Substitutions in a Nanobody Against a Jeotgalicoccus Cupin Domain Protein

The surface covered by this binder is a patch of β-strand residues edged by loops, and it offers very different chemistry over a short distance: a phenylalanine and a valine, a glutamate, a histidine, and a lysine at the rim. It belongs to a cupin domain protein from Jeotgalicoccus, and the binder is a nanobody. Everything said here about structure or binding was computed, and nothing was measured at the bench.

Target, cupin domain protein: MIINPEETIELKNRFDGKGSIFSTSYIKEDDFEGIRKVLEIELEPHASIGYHQHIDEGEIYHIIEGKGEFQDSDGTFKPVSKGDCCVITKGQSHGLVNTEDKPLKIVAIIF
Starting nanobody: QVQLQESGGGLVQPGGSLRLSCAASGTGANVDLMGWYRQAPGKERELVASILSGDRTSYAESVEGRFTISRDNVKNTLYLQMNSLKPEDTAMYYCRDYISGSWGQGTQVTVSS

The predicted pose of the binder on its target:
Amino acid sequence: MIINPEETIELKNRFDGKGSIFSTSYIKEDDFEGIRKVLEIELEPHASIGYHQHIDEGEIYHIIEGKGEFQDSDGTFKPVSKGDCCVITKGQSHGLVNTEDKPLKIVAIIF
Amino acid sequence: QVQLQESGGGLVQPGGSLRLSCAASGTGANVDLMGWYRQAPGKERELVASILSGDRTSYAESVEGRFTISRDNVKNTLYLQMNSLKPEDTAMYYCRDYISGSWGQGTQVTVSS
């Protein structure tokens, strides 16, 4: 089975972050057991996804292009770049800051 | 919101030194992910130095070995130590907070013989 992307949407100041991100959905809620969402997200230069909590789910950010700073479940920032995989689980919080003048692209998986 | 105030600019002779400061204030202010930028007349603003998580620093090639970025997390203050200054370092210097996207108003550095 090959899945075609849904229409890309712009989200501004996501979770009290800065600037614009562009989100493309591939897998939505209830499509599969064990995986809730699969998204491709592009953060514009110096944009961010604000620090926020996932209550009854976990989330993976897999960095596919660019570099930035991941705000981990302990509130601290950690450097990330292409190939890094960032994971939080049920009840934890995270965020992501694009510190560069180039786009930062991730695949986000909610489980 | 986060407010940034630069200071420490001025007129200096070639080979001289200056130390710039950037004080961060306001709700949620910190100096965790910061950069120094400069803009000379008629030129685009350029990155001079950055300091990110784990005190990881980066410098523009034109200033490497002469400039040092640092911070004081207790005072919420970012610094730029500028040594061996040259006429081409003449510019308005700005600090930037990468978390809030805020910029300071700038401090002028003039290097003149």

Both chains are numbered sequentially from their first residue, so the nanobody numbers do not follow an antibody scheme. In the starting model, Leu33 of CDR1 lay against target Glu69, Phe77 and Val97. In CDR2, Leu52 touched target Thr99, Ser53 hydrogen-bonded to Glu69 and rested on Phe77, and Arg56 formed a salt bridge with Glu69 while contacting Pro79. In CDR3, Arg96 hydrogen-bonded to His46, Tyr98 covered His46 and Thr99, and Ile99 met Phe77. This design was the first template. Each substitution was judged against the current template and replaced it only if predicted to bind better.

Step 1. The Ser53His change was predicted to hurt binding badly, so the template stayed as it was. Ser53, in CDR2, had hydrogen-bonded to target Glu69 through both its backbone and its side chain, and had also rested on Phe77. The model could not place His53 with confidence, so its new contacts are unknown. A likely reason is size: the imidazole ring is much bulkier than serine's small hydroxyl group.

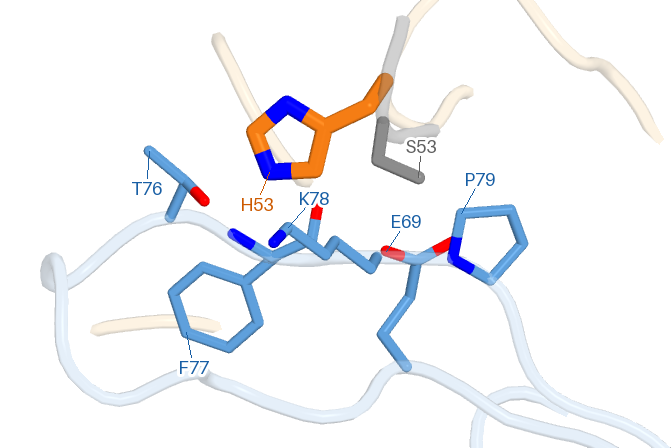
Close-up of Ser53His, with the old side chain in gray, the new one in orange and target residues, including Glu69 and Phe77, in blue. These views use one predicted model apiece and draw its polar contacts as dashes; the text counts only contacts that most of the models share.

Step 2. My guess is that Leu33Arg weakened binding severely; the template was kept. Leu33 sits in CDR1, where it packed against target Phe77 and Val97 and also touched Glu69. The arginine had no reliable modelled position. Glu69 might have welcomed a positive charge, but the greater cost was probably placing a charged group where a greasy side chain had met Phe77 and Val97.

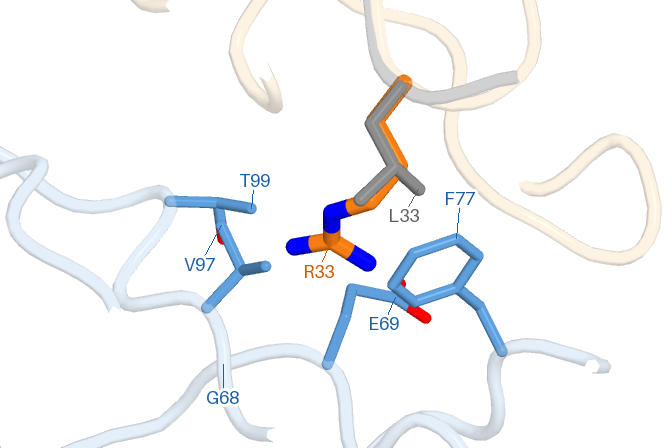
Close-up of Leu33Arg, laid onto the earlier design's pose, with target residues Glu69, Phe77, Val97 and Thr99.

Step 3. For Arg96Lys, predicted binding to the target was steady, and the template was not replaced. Arg96, in CDR3, had both hydrogen-bonded to and packed against target His46. Lys96 kept the packing but lost the hydrogen bond. Since lysine is also long and positively charged, the swap was a mild one, and the lost bond apparently mattered little.

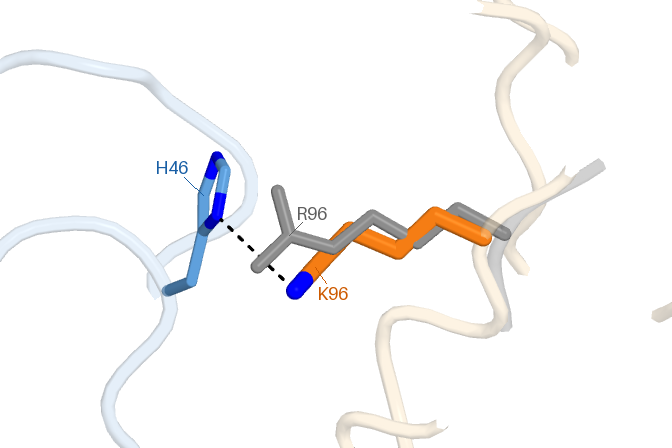
Close-up of Arg96Lys beside target His46.

Step 4. With Tyr98Glu, the binder was predicted to hold the target far less firmly, and the template stood. Tyr98 is a CDR3 residue whose ring had covered target His46 and Thr99. The glutamate's position was too uncertain to read any contacts from it. The substitution removed an aromatic surface and added a negative charge, and the loss of the ring is a plausible reason for the drop.

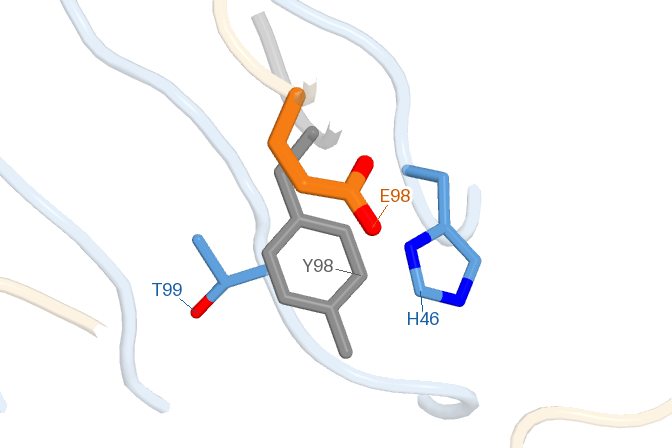
Close-up of Tyr98Glu near target His46 and Thr99.

Step 5. Outcome of Leu52Thr/Arg56Ser: a large predicted destabilization of the complex with the target, leaving the template unchanged. Both positions are in CDR2. Leu52 had packed against target Thr99, while Arg56 had paired with Glu69 and touched Pro79. Neither replacement was placed confidently. Both new side chains are smaller, so lost contact is a reasonable inference, but the pair was tried together and the damage can't be assigned to either one.

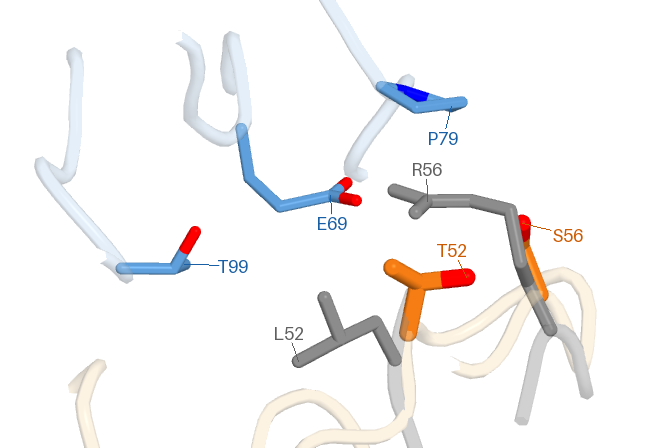
Close-up of Leu52Thr/Arg56Ser, with target residues Glu69, Pro79 and Thr99.

Step 6. The Tyr98Asp change was predicted to hurt binding badly, and the template was retained. Here again the ring over target His46 and Thr99 was exchanged for a short acidic group, and again the model gave no trustworthy placement. As with glutamate, the likely problem was that an acid cannot replace the broad surface of tyrosine.

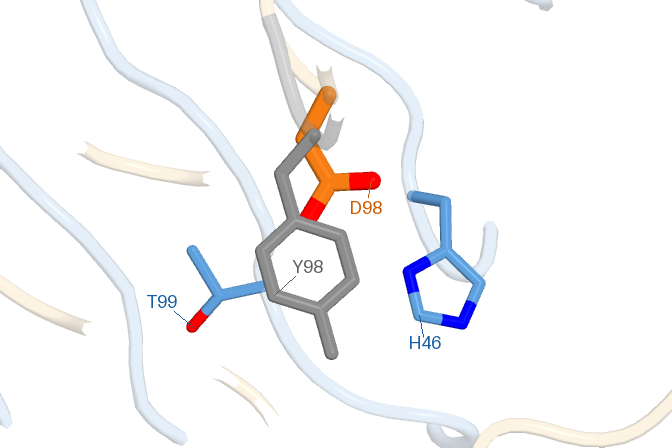
Close-up of Tyr98Asp near target His46 and Thr99.

Step 7. My guess is that Arg56Ile/Ser100Trp weakened binding severely; the template did not change. Arg56 had supplied the CDR2 salt bridge to target Glu69 and a contact with Pro79. Ser100, in CDR3, had only grazed Lys18. Neither new residue had a dependable pose. Isoleucine cannot form a salt bridge and tryptophan is far larger than serine, so either could be at fault, and this test does not separate them.

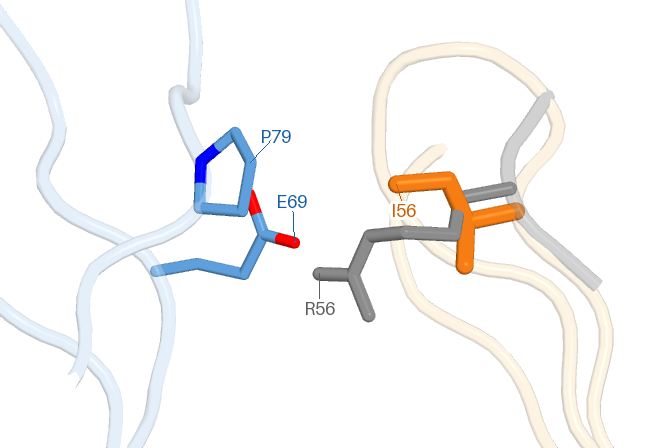
Close-up of Arg56Ile, with target residues Glu69 and Pro79.

Step 8. For Arg56Asn/Gly101Ala, predicted binding to the target was higher, and this double variant became the new template. Asn56 made no lasting contact with the target, so the salt bridge to Glu69 and the touch on Pro79 were both gone. In CDR3, Gly101 had only skimmed target Lys18, whereas Ala101 packed against it. That added methyl contact may have helped, but the two substitutions came together and their shares are unknown. At the least, the Arg56 salt bridge was not indispensable.

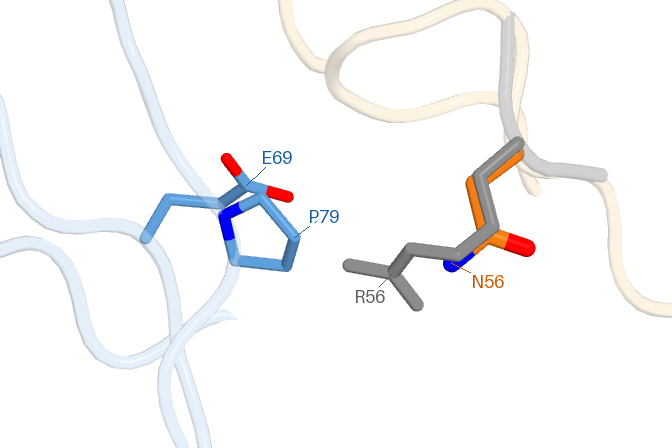
Close-up of Arg56Asn, with target residues Glu69 and Pro79.

Step 9. With Asp32Leu, the binder was predicted to hold the target more firmly, and the substitution was carried forward. Asp32, in CDR1, had made only slight contact with target Phe77. Leu32 packed properly against that ring. The inference is simple: a hydrophobic side chain suits an aromatic neighbor better than a charged carboxylate does.

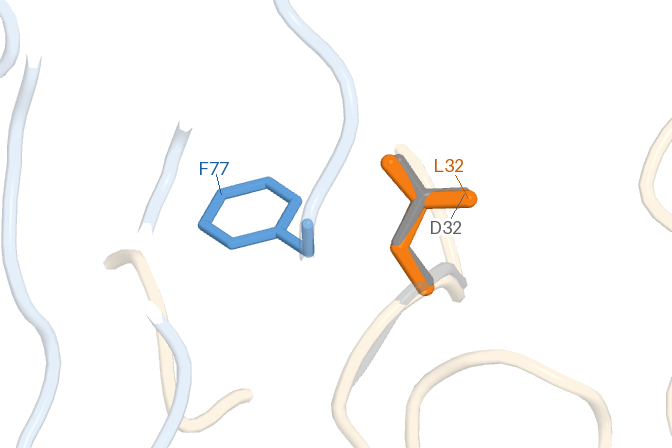
Close-up of Asp32Leu beside target Phe77.

Step 10. Outcome of Arg96Leu/Tyr98Val: a large predicted destabilization of the complex with the target, so the template remained in place. Arg96 had hydrogen-bonded to and packed on target His46, and Tyr98 had covered His46 and Thr99. Neither replacement could be positioned reliably. Losing the tyrosine ring is a plausible contributor, since valine is smaller and not aromatic, but the joint test leaves the role of Leu96 open.

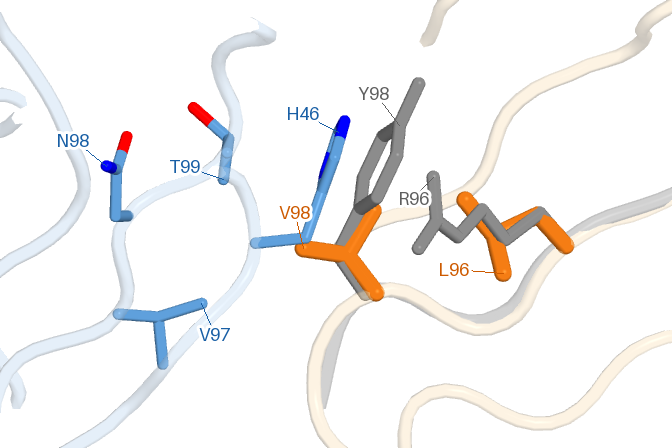
Close-up of Arg96Leu/Tyr98Val, laid onto the earlier design's pose, with target residues His46, Val97, Asn98 and Thr99.

Step 11. The Arg96Thr change was predicted to help binding, and it entered the template. Thr96 itself made no stable contact with the target, so both of arginine's interactions with His46 disappeared. In their place Tyr37, an unaltered framework residue of the nanobody, packed against His46 and hydrogen-bonded to both His46 and Asp101 of the target. Perhaps the shorter side chain left room for Tyr37 to reach them.

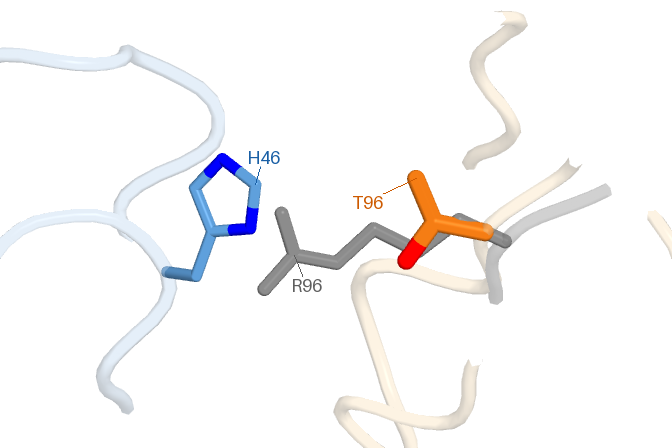
Close-up of Arg96Thr near target His46.

Step 12. My guess is that Ser100Arg weakened binding, though not as drastically as the worst substitutions; the template was kept. Ser100 had only brushed target Lys18, and Arg100 did no more than that. Arginine and lysine are both positively charged, so repulsion is a reasonable explanation for the loss.

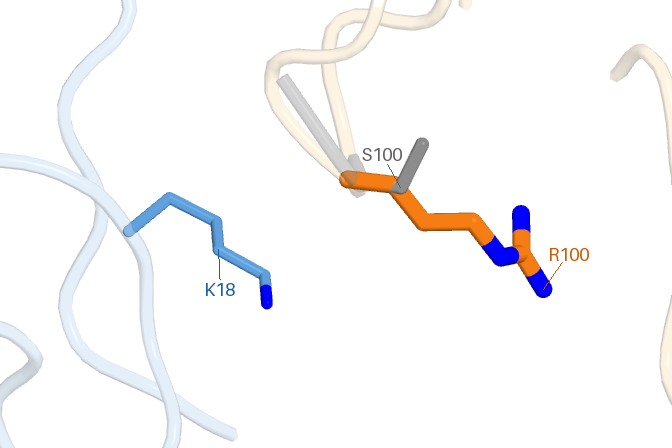
Close-up of Ser100Arg near target Lys18.

Step 13. For Ser53Tyr, predicted binding to the target was far lower, and the template was unchanged. Ser53 still held its two hydrogen bonds to target Glu69 and its contact with Phe77. Tyr53 could not be modelled in a convincing position. Tyrosine also carries a hydroxyl group, so its bulk is the likelier obstacle.

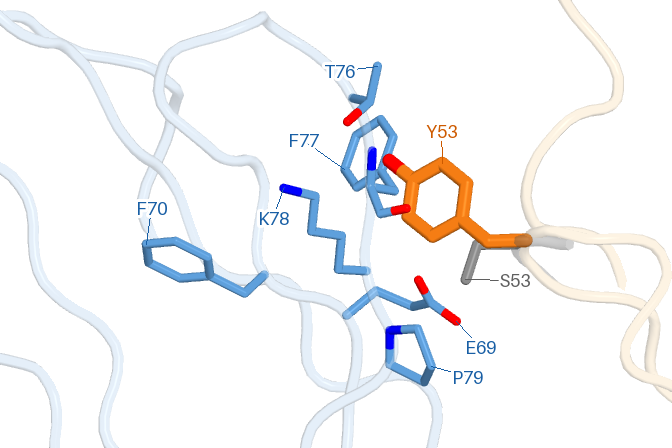
Close-up of Ser53Tyr, laid onto the earlier design's pose, with target residues including Glu69, Phe77 and Pro79.

Step 14. With Ser53Gly, the binder was predicted to hold the target much less firmly, and the template stayed. This variant was more informative because one contact survived: the backbone of Gly53 still hydrogen-bonded to target Glu69. What vanished was the side-chain hydrogen bond to Glu69 and the packing on Phe77. The backbone bond alone therefore seemed insufficient, and serine's small side chain appeared to matter.

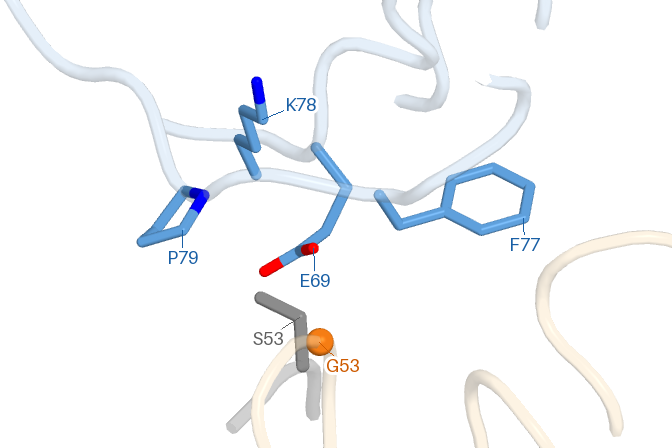
Close-up of Ser53Gly, with target residues Glu69, Phe77, Lys78 and Pro79.

Step 15. Outcome of Leu32Trp: the complex with the target was predicted to be about as stable as before, and Leu32 was retained. Trp32 packed against target Phe77, just as leucine had. Both are large, hydrophobic side chains, which probably explains why one could stand in for the other without clear gain.

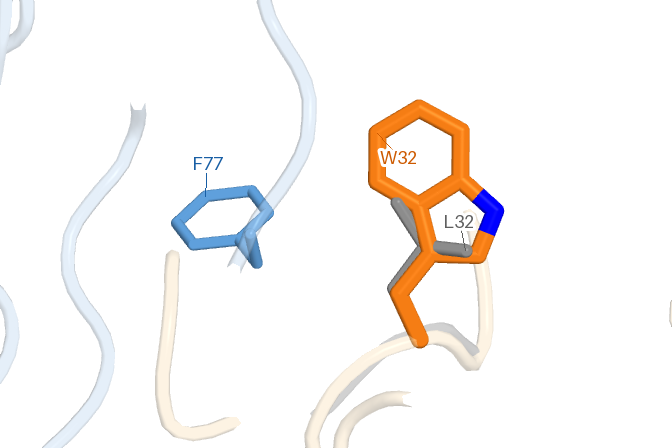
Close-up of Leu32Trp beside target Phe77.

Step 16. The Ser53Val change was predicted to hurt binding badly, and the template was left alone. Valine is only modestly larger than serine, but it has no hydroxyl group and so cannot make the side-chain hydrogen bond to target Glu69. Its placement was uncertain, so the fate of the other contacts is unclear. Lost polarity is the simplest inference.

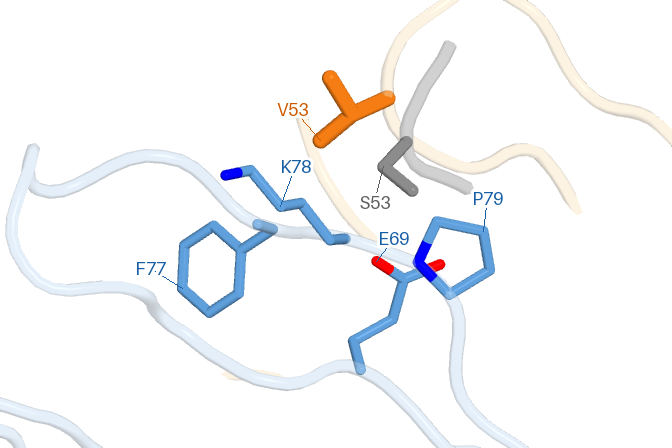
Close-up of Ser53Val, laid onto the earlier design's pose, with target residues Glu69, Phe77, Lys78 and Pro79.

The overall best design was the template from step 11, which combined Asp32Leu, Arg56Asn, Arg96Thr and Gly101Ala. It was predicted to bind far better than the starting nanobody, with a confidently modelled interface.

Best nanobody: QVQLQESGGGLVQPGGSLRLSCAASGTGANVLLMGWYRQAPGKERELVASILSGDNTSYAESVEGRFTISRDNVKNTLYLQMNSLKPEDTAMYYCTDYISASWGQGTQVTVSS

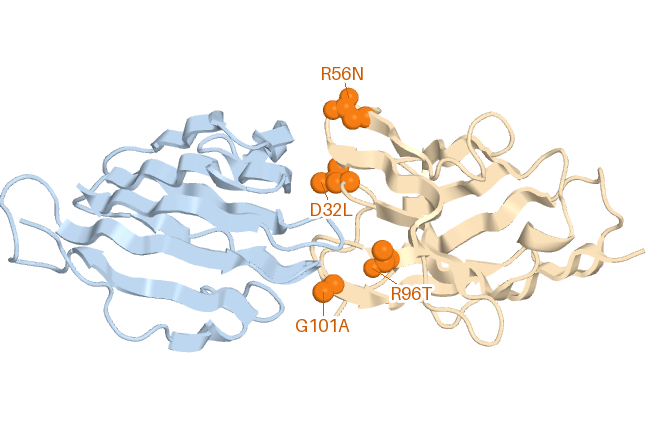
The whole final complex, with the target in pale blue, the binder in pale orange and the side chains that differ from the start shown as orange spheres.

What this target wants from a binder, as far as the predictions go, is a greasy center with a few exact polar contacts. Around target Phe77, they favored hydrophobic side chains: leucine at position 33, where arginine failed, and leucine or tryptophan at position 32, with Ile99 adding an untested contact of its own. Position 53 favored serine, small and able to hydrogen-bond to Glu69; histidine, tyrosine, valine and glycine all fared far worse.

Against His46 and Thr99, the predictions favored keeping Tyr98. Both acids failed there, and valine failed in a paired test. Position 96 tolerated lysine and did better with threonine, which came with new Tyr37 contacts to His46 and Asp101; leucine was tried only alongside the Tyr98 change, so it remains unresolved. Leu52 contacted Thr99, but its importance was never isolated.

Near Lys18, the small alanine at position 101 appeared in a favorable pair, while adding positive charge at position 100 is best avoided. Position 56 remains ambiguous: asparagine was acceptable in that same pair, while serine and isoleucine appeared only in failed pairs. The broader lesson is that a visible salt bridge or hydrogen bond is not always worth protecting, whereas the contacts of Ser53 seemed to be.